A surface that sets prolines and aliphatic side chains beside exposed carboxylates poses a double problem: a binder has to cover the nonpolar groups without stripping water from charges it cannot pair. The site studied here, formed by helices and loops of a phage head-tail connector protein from Mycoplasma, was such a surface, and the binder was a nanobody. Every structure and binding effect described below came from prediction, and none was measured.

Target sequence: MEYGILQPLPPNILGEWLETLKTRLAISGNYQDEILVEYIAIAHRNIWTQYYNLELDEHNIVPAENEWAYDFVTKQGTLHLAALYFSNPTETTETKNTIVDQRMLYKILGNRVFYG

Starting nanobody: QVQLVESGGGLVQTGGSLRLSCAASGRTDSIKIIGWFRQAPGKEREFVSSIFWSASYGFYANSVKGRFTISRDNAKNTVYLQMNSLKAEDTAVYYCAASLSYGGDLESPDDVDYWGQGTQVTVSS

Computed backbone of the complex, before any changes:
């Protein structure tokens, strides 16, 4: 069985999060939208798999009905991580920055763990 | 202030393919989401597919997933709907639709700010 890539975020959620991310990064215009949308989608999946401990299977992408799926905490964690991706797109020397940013993510996300 | 012009409709046999185009003009920089609805005789308009104006992030109704592909050509301000493996149930007038906000996600006709005039797609056996 194939495990899917992250389910698309709903358009209204992704659009709102895209505009919020652009504001945080002081980006004007739409030229970066393609890559920013990709980073938000990847970051959202990684919040669930790496911080909420979601175990992926053929049916388990992100539990869209879960109260955490698009809530404020998940939004902040996702956008923080997406901003890191944007700032370090080809990074091989950012291990120290990654450690500091992971500590900030735990402060944002708290002790959330998904148990299915 | 935004004009949407569809083309590419026509008569096609079951199992065939057709590509619809929607050319946008006017203040196209205000568009956030653009896509397609369809309306069969005696039925309400229903969502088919949409895509972000500024990114290749597309969405599909369950009835067309795997058969239809939405895409865009930024240089031409044009959105395409590639329709493969067509069925009789796909017979409808297809409307290009655009929204100036992300808020409605373009899944309901009420979320649409601009409509095209429509193009007829007829699938016969």
């Amino acid at each position: 069985m194939e495990y899917g890539i992250l389910q698309p975020l709903p358009p209204n959620i992704l659009g709102e999060w895209l505009e919020t991310l652009k504001t945080r990064l002081a980006i004007s215009g739409n030229y970066q939208d393609e890559i920013l949308v990709e980073y938000i989608a990847i970051a959202h999946r990684n919040i669930w798999t790496q911080y909420y401990n979601l175990e992926l299977d053929e049916h388990n992408i992100v539990p869209a009905e879960n109260e955490w799926a698009y809530d404020f905490v998940t939004k902040q964690g996702t956008l923080h991580l997406a901003a890191l991706y944007f700032s370090n797109p080809t990074e091989t020397t950012e291990t120290k920055n990654t450690i500091v940013d992971q500590r900030m993510l735990y402060k944002i996300l708290g002790n959330r763990v998904f148990y299915g | 202030q935004v004009q949407l012009v569809e083309s590419g409709g026509g008569l096609v046999q079951t199992g065939g393919s057709l590509r619809l185009s929607c050319a946008a003009s006017g203040r196209t920089d205000s568009i956030k989401i653009i896509g397609w609805f369809r309306q069969a005789p005696g039925k309400e308009r229903e969502f088919v597919s949409s895509i972000f104006w500024s990114a290749s992030y597309g969405f599909y109704a369950n009835s067309v997933k795997g058969r239809f592909t939405i895409s865009r050509d930024n240089a031409k301000n044009t959105v395409y709907l590639q329709m493969n493996s067509l069925k009789a149930e796909d017979t409808a007038v297809y409307y290009c639709a655009a929204s100036l906000s992300y808020g409605g996600d373009l899944e309901s006709p009420d979320d649409v700010d601009y409509w095209g005039q429509g193009t007829q797609v007829t699938v016969s056996s």

Numbering runs sequentially along each chain, without an antibody scheme. Substituted residues always belong to the binder. Each trial was built on and compared with the reference, the best design up to that point, initially the starting nanobody.

Trial 1 changed Phe52 to Tyr in CDR2 and Asp105 to Lys in CDR3. Phe52 had rested against target Pro11, Leu14, Gly15 and Val37, and Asp105 against Pro11 and Asn12. The variant's predicted engagement faded sharply. No reliable binding arrangement emerged, so the added hydroxyl and the reversed charge could not be judged separately.

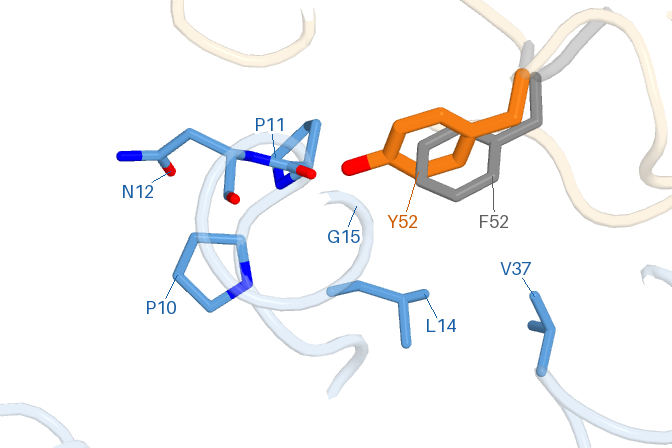
Phe52 to Tyr, overlaid on the earlier pose near Pro11, Leu14, Gly15 and Val37, with the old side chain gray, the new one orange and target residues blue. These views use one predicted model apiece and draw its polar contacts as dashes; some don't hold up in repeat predictions, and the text doesn't count them.

Trial 2 combined Ser54 to Ala with Asp105 to Phe. Ser54, in CDR2, had touched target Asn30 and hydrogen-bonded to Asp33. With both applied, predicted binding weakened greatly, and the nanobody could not be placed with confidence. Losing the serine hydroxyl or adding bulk beside target Pro11 might have been responsible.

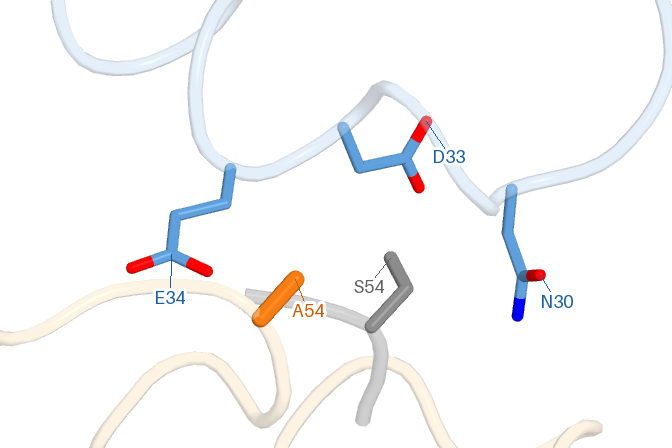
Ser54 to Ala, with target Asn30, Asp33 and Glu34.

Trial 3 changed Phe52 to Ile and Tyr102 to Leu. Tyr102, in CDR3, had lain against target Gly15 and Glu19. Carrying these, the binder was expected to attach far less firmly, and its position became uncertain. Both replacements were hydrophobic, suggesting that greasiness alone could not stand in for at least one of the rings.

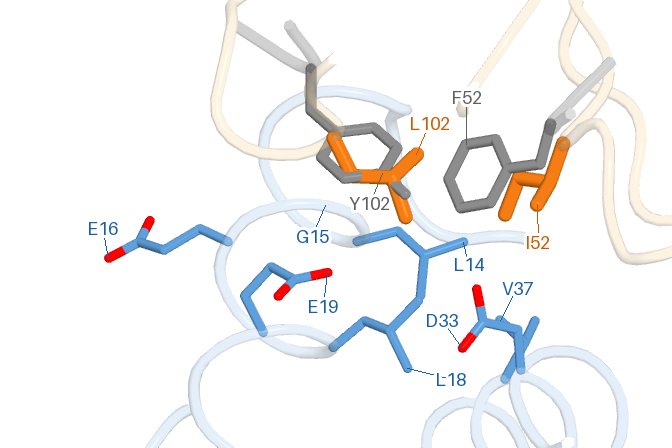
Tyr102 to Leu and Phe52 to Ile, with target Leu14, Gly15, Glu19 and Val37.

Trial 4 introduced Ser56 to His, Tyr57 to Arg and Tyr102 to Asn. In CDR2, Ser56 had made a backbone hydrogen bond to target Glu34, while Tyr57 covered Pro8, Leu14 and Val37. The variant was probably a much weaker binder than the reference. No dependable complex was obtained; exchanging two rings for polar groups may have left nonpolar surface uncovered.

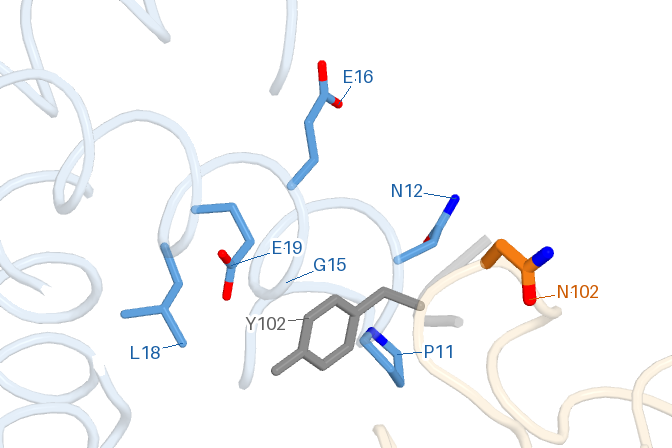
Tyr102 to Asn, overlaid on the earlier pose near target Gly15 and Glu19.

Trial 5 changed only Phe59 to Arg, at a CDR2 position that had leaned on target Pro11. Modelled engagement fell steeply, leaving no trustworthy pose. Proline rings stack well against aromatic faces, and a flexible, charged chain was presumably a poor replacement.

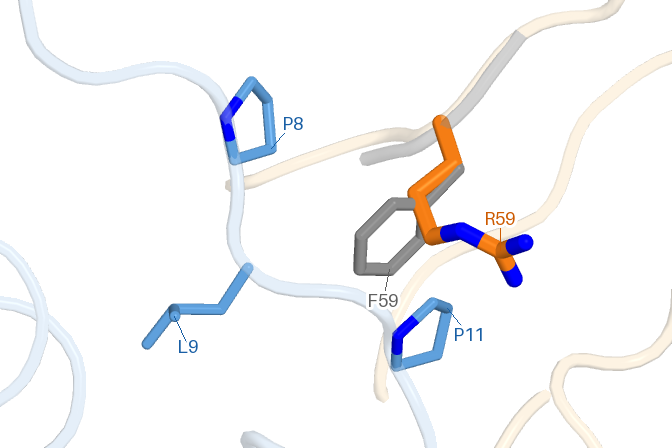
Phe59 to Arg, overlaid on the earlier pose near target Pro8, Leu9 and Pro11.

Trial 6 tested Tyr102 to Gln alone, replacing the ring over target Gly15 and Glu19. Computed binding weakened greatly, and the placement was unresolved. Glycine leaves a flat opening on a helix, which a broad ring could probably cover better than a slender amide.

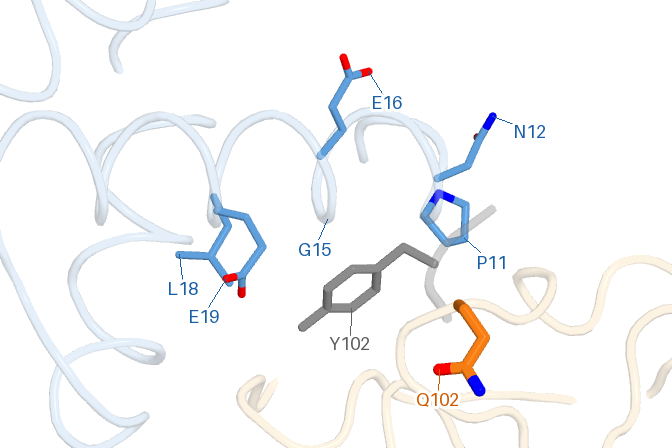
Tyr102 to Gln, overlaid on the earlier pose near target Gly15, Glu16 and Glu19.

Trial 7 combined Phe52 to Gly, Phe59 to Tyr and Asp105 to Leu, all at positions touching target Pro11. The binder was predicted to attach far less firmly, with no settled orientation. Deleting the Phe52 side chain could have opened a cavity, but none of the substitutions could be blamed individually.

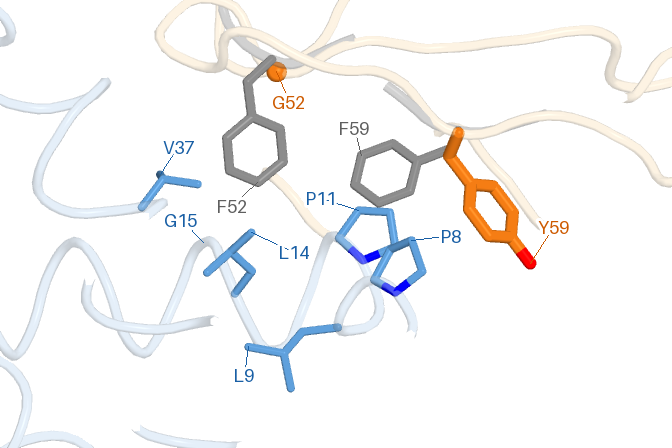
Phe59 to Tyr and Phe52 to Gly, overlaid on the earlier pose near target Pro11, Leu14 and Val37.

Trial 8 changed Ser54 to Val, Gly103 to His and Asp105 to Asn. Ser54 had bonded to target Asp33, while in CDR3 Gly103 had grazed Asn12 and Asp105 had pressed against it. This was probably a far weaker binder, again lacking a credible pose. A lost hydrogen bond and crowding in CDR3 were both possible causes.

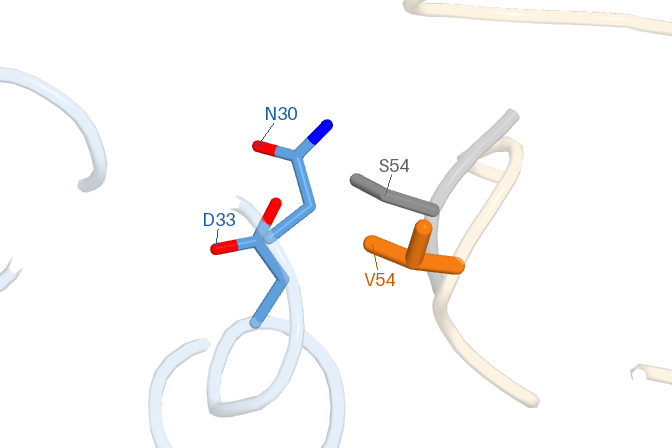
Ser54 to Val, with target Asn30 and Asp33.

Trial 9 changed only Asp105 to Gly, removing the side chain against target Pro11 and Asn12. Predicted engagement intensified, and the variant became the reference. Gly105 merely brushed those residues, so the gain may have come from no longer burying a carboxylate, or from a freer loop backbone.

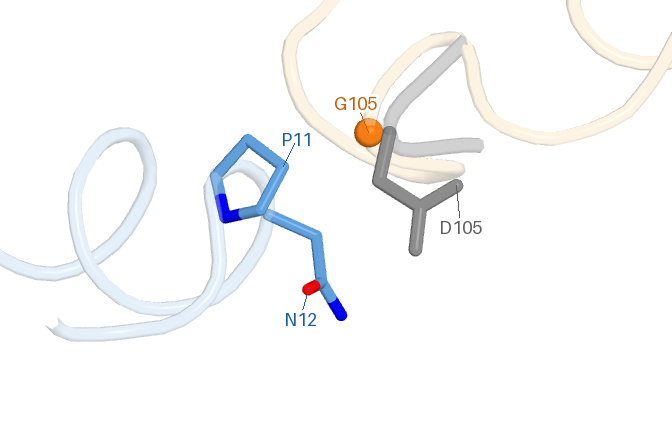
Asp105 to Gly, with target Pro11 and Asn12.

Trial 10 paired Ser56 to Arg, at the backbone link to target Glu34, with Gly105 to Asn, beside Pro11 and Asn12. Modelled binding weakened, and the reference stood. Yet Arg56 kept the backbone bond and added a salt bridge to Glu34, while Asn105 packed against Pro11 and Asn12 and hydrogen-bonded to the latter. These contacts did not explain the loss, though exposed polar bonds often fail to repay the cost of displacing water.

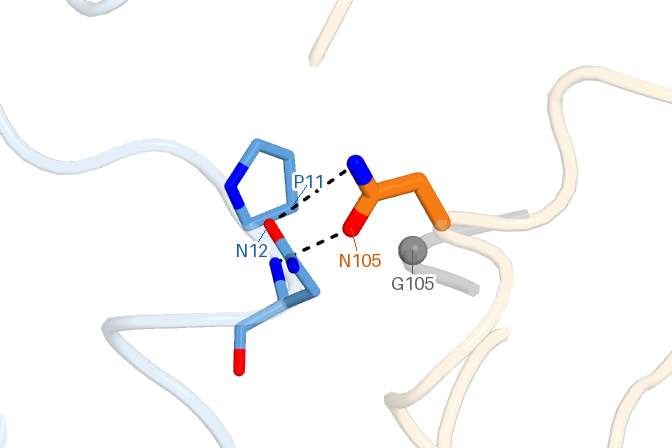
Gly105 to Asn, with target Pro11 and Asn12.

Trial 11 changed Tyr57 to Ile and Tyr102 to Trp. The first ring had covered target Pro8, Leu14 and Val37, the second Gly15 and Glu19. The binder was expected to attach more firmly, and both substitutions were carried forward. Ile57 retained only Leu14, whereas Trp102 spread across Gly15, Glu16 and Glu19 and hydrogen-bonded to Glu19. The broad indole, with its NH donor, seemed the likelier contributor, although it was not isolated.

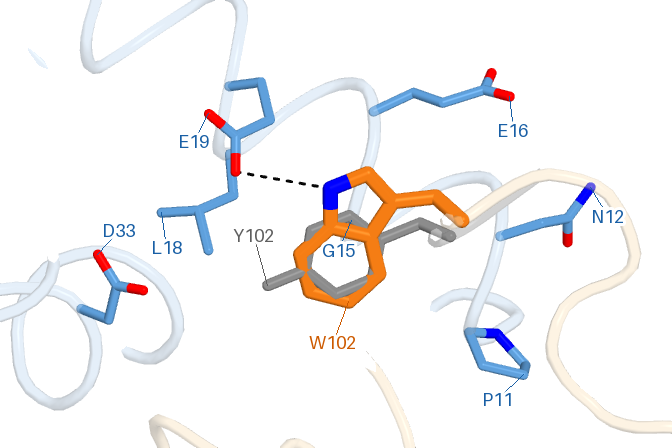
Tyr102 to Trp, with target Gly15, Glu16 and Glu19.

Trial 12 changed Leu100 to Lys, at a CDR3 position without lasting target contact. The variant was probably about as strong a binder as the reference, which was kept. Lys100 found no steady partner either, presumably explaining the indifference.

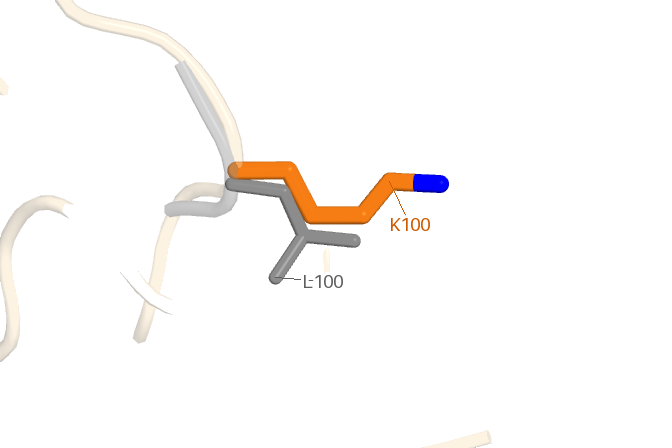
Leu100 to Lys, with no target residue near enough to draw.

Trial 13 combined Phe59 to Met with Gly103 to Ala. Phe59 had met target Pro11, and Gly103 had skimmed Asn12 and Glu16. Predicted engagement faded sharply, and no convincing complex remained. Losing the ring may have hurt, as in trial 5, but the added methyl could also have crowded CDR3.

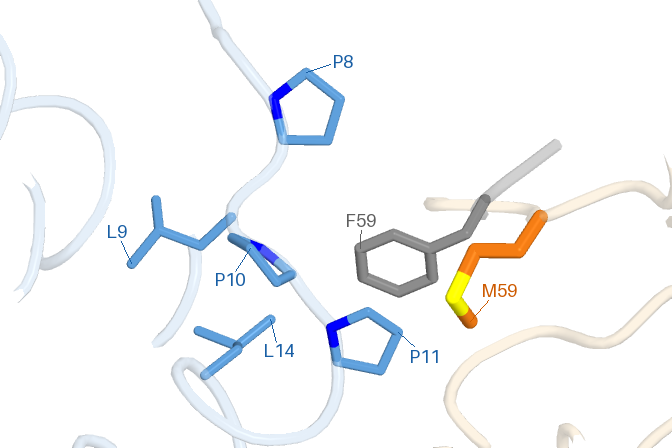
Phe59 to Met, with target Pro10, Pro11 and Leu14.

Trial 14 tested Trp102 to Met alone, replacing the indole across target Gly15, Glu16 and Glu19. Computed binding weakened greatly. Met102 reached only Gly15, the hydrogen bond to Glu19 vanished, and binder Lys32 lost its salt bridge to that glutamate. Together with the glutamine result, this suggested a need for a broad aromatic group here.

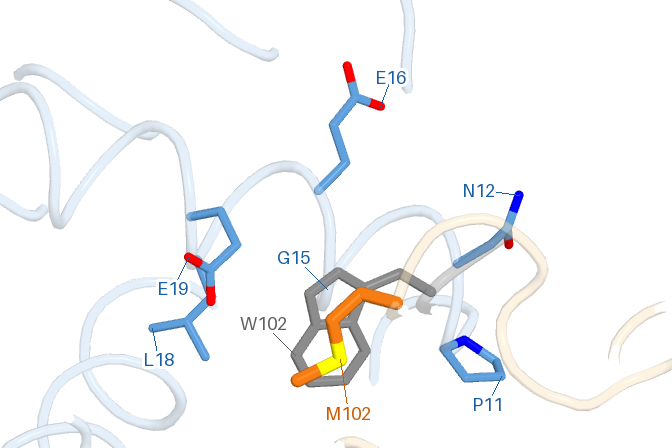
Trp102 to Met, with target Gly15, Glu16 and Glu19.

Trial 15 introduced Ile33 to Leu, Phe59 to Tyr and Leu100 to Lys. Ile33, in CDR1, had scarcely reached target Pro11, Phe59 had rested on it, and Leu100 had no regular partner. The binder was predicted to attach more firmly, and all three substitutions entered the reference. Leu33 now packed against Pro11, while Tyr59 touched Gln7, Pro10 and Pro11 and hydrogen-bonded to the Leu9 backbone, although binder Phe52 lost Val37. Lys100 stayed uninvolved and had been neutral alone, so the credit probably lay with Leu33, Tyr59 or both. Tyr59 had also appeared in trial 7, where its companions may have masked any benefit.

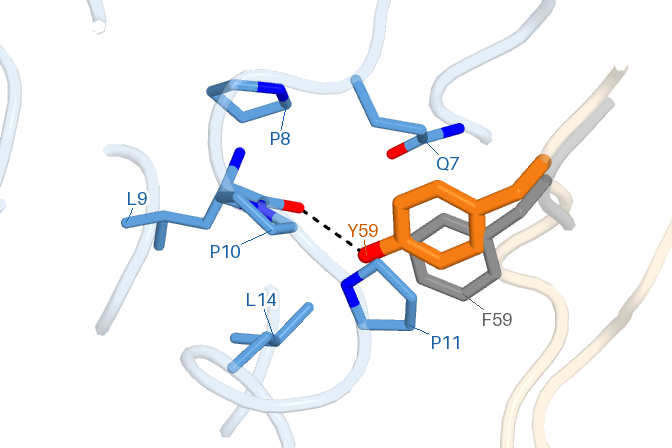
Phe59 to Tyr, with target Gln7, Leu9, Pro10 and Pro11.

Trial 16 changed Leu33 to Val, Tyr59 to Ser and Gly105 to Asp, all bordering target Pro11. The variant was probably a much weaker binder, and its docking was uncertain. Shortening two side chains may have uncovered the proline, while the aspartate reversed the favorable substitution of trial 9.

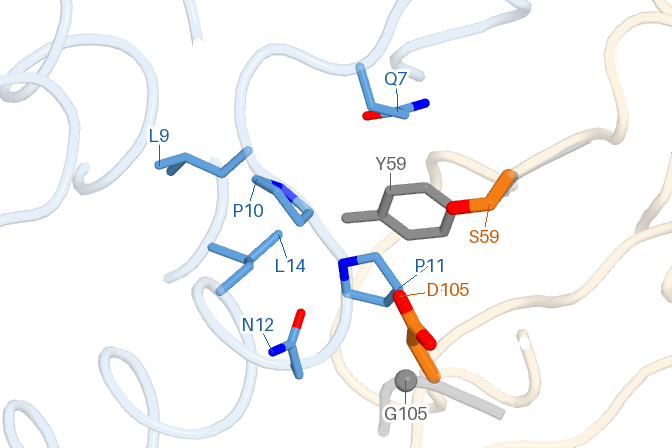
Tyr59 to Ser and Gly105 to Asp, overlaid on the earlier pose near target Pro10, Pro11 and Asn12.

Trial 17 paired Phe52 to Leu with Ile57 to Leu. In the reference, Phe52 touched target Pro11, Leu14 and Gly15, and Ile57 touched Gln7, Leu14 and Val37. Predicted engagement faded, and neither substitution was kept. Leu52 held only Leu14, and Leu57 shifted to Pro8 and Val37. A new hydrogen bond from binder Ser56 to Glu34 apparently did not offset the altered packing.

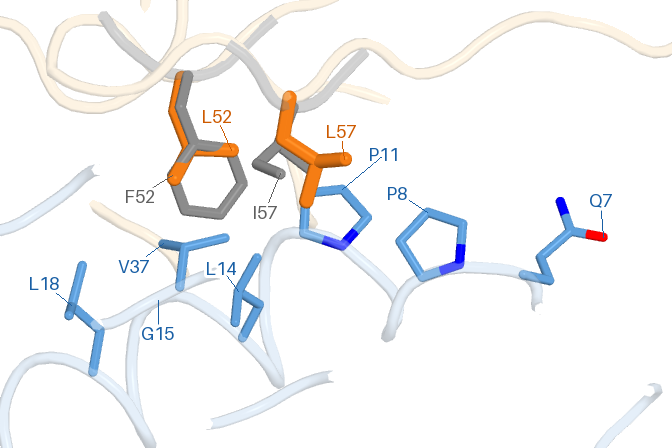
Phe52 to Leu and Ile57 to Leu, with target Pro8, Pro11, Leu14, Gly15 and Val37.

The best design overall came from trial 15 and carried Ile33 to Leu, Tyr57 to Ile, Phe59 to Tyr, Leu100 to Lys, Tyr102 to Trp and Asp105 to Gly. Its interface was confidently modelled, and it was predicted to bind far better than the start.

Final nanobody: QVQLVESGGGLVQTGGSLRLSCAASGRTDSIKLIGWFRQAPGKEREFVSSIFWSASIGYYANSVKGRFTISRDNAKNTVYLQMNSLKAEDTAVYYCAASKSWGGGLESPDDVDYWGQGTQVTVSS

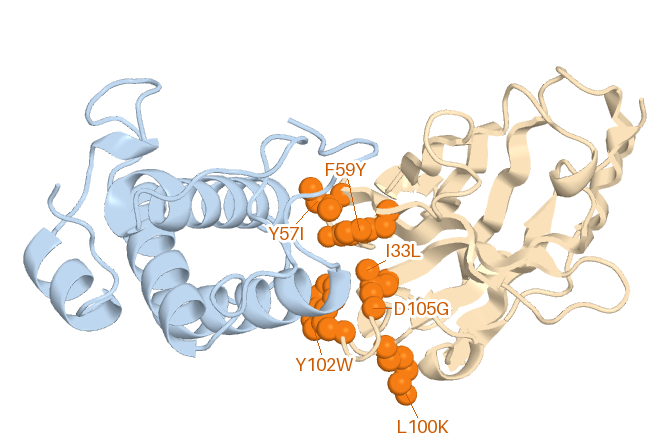
The final complex, with the target pale blue, the binder pale orange and side chains differing from the start as orange spheres.

The predictions favored close nonpolar cover around target Pro11 and Leu14, supplied by binder Leu33, Phe52, Ile57 and Tyr59. Position 59 did best with a ring that could also bond to the target backbone, and position 102 with a broad aromatic over Gly15 that could donate a hydrogen bond to Glu19. The best design also paired binder Lys32 with Glu19, Ser54 with Asp33, and framework Arg72 and the Ser56 backbone with Glu34, while the Gly58 backbone bonded to Gln7.

Glycine was preferred at binder position 105, and position 100 accepted either leucine or lysine. Every variant altering Phe52, Ser54, Ser56 or Gly103 fared worse, though always alongside other substitutions, making their retention prudent but unproven. Above all, the predictions argued against giving up the rings at 59 and 102, restoring a carboxylate beside target Pro11, or assuming that extra polar contacts would strengthen binding.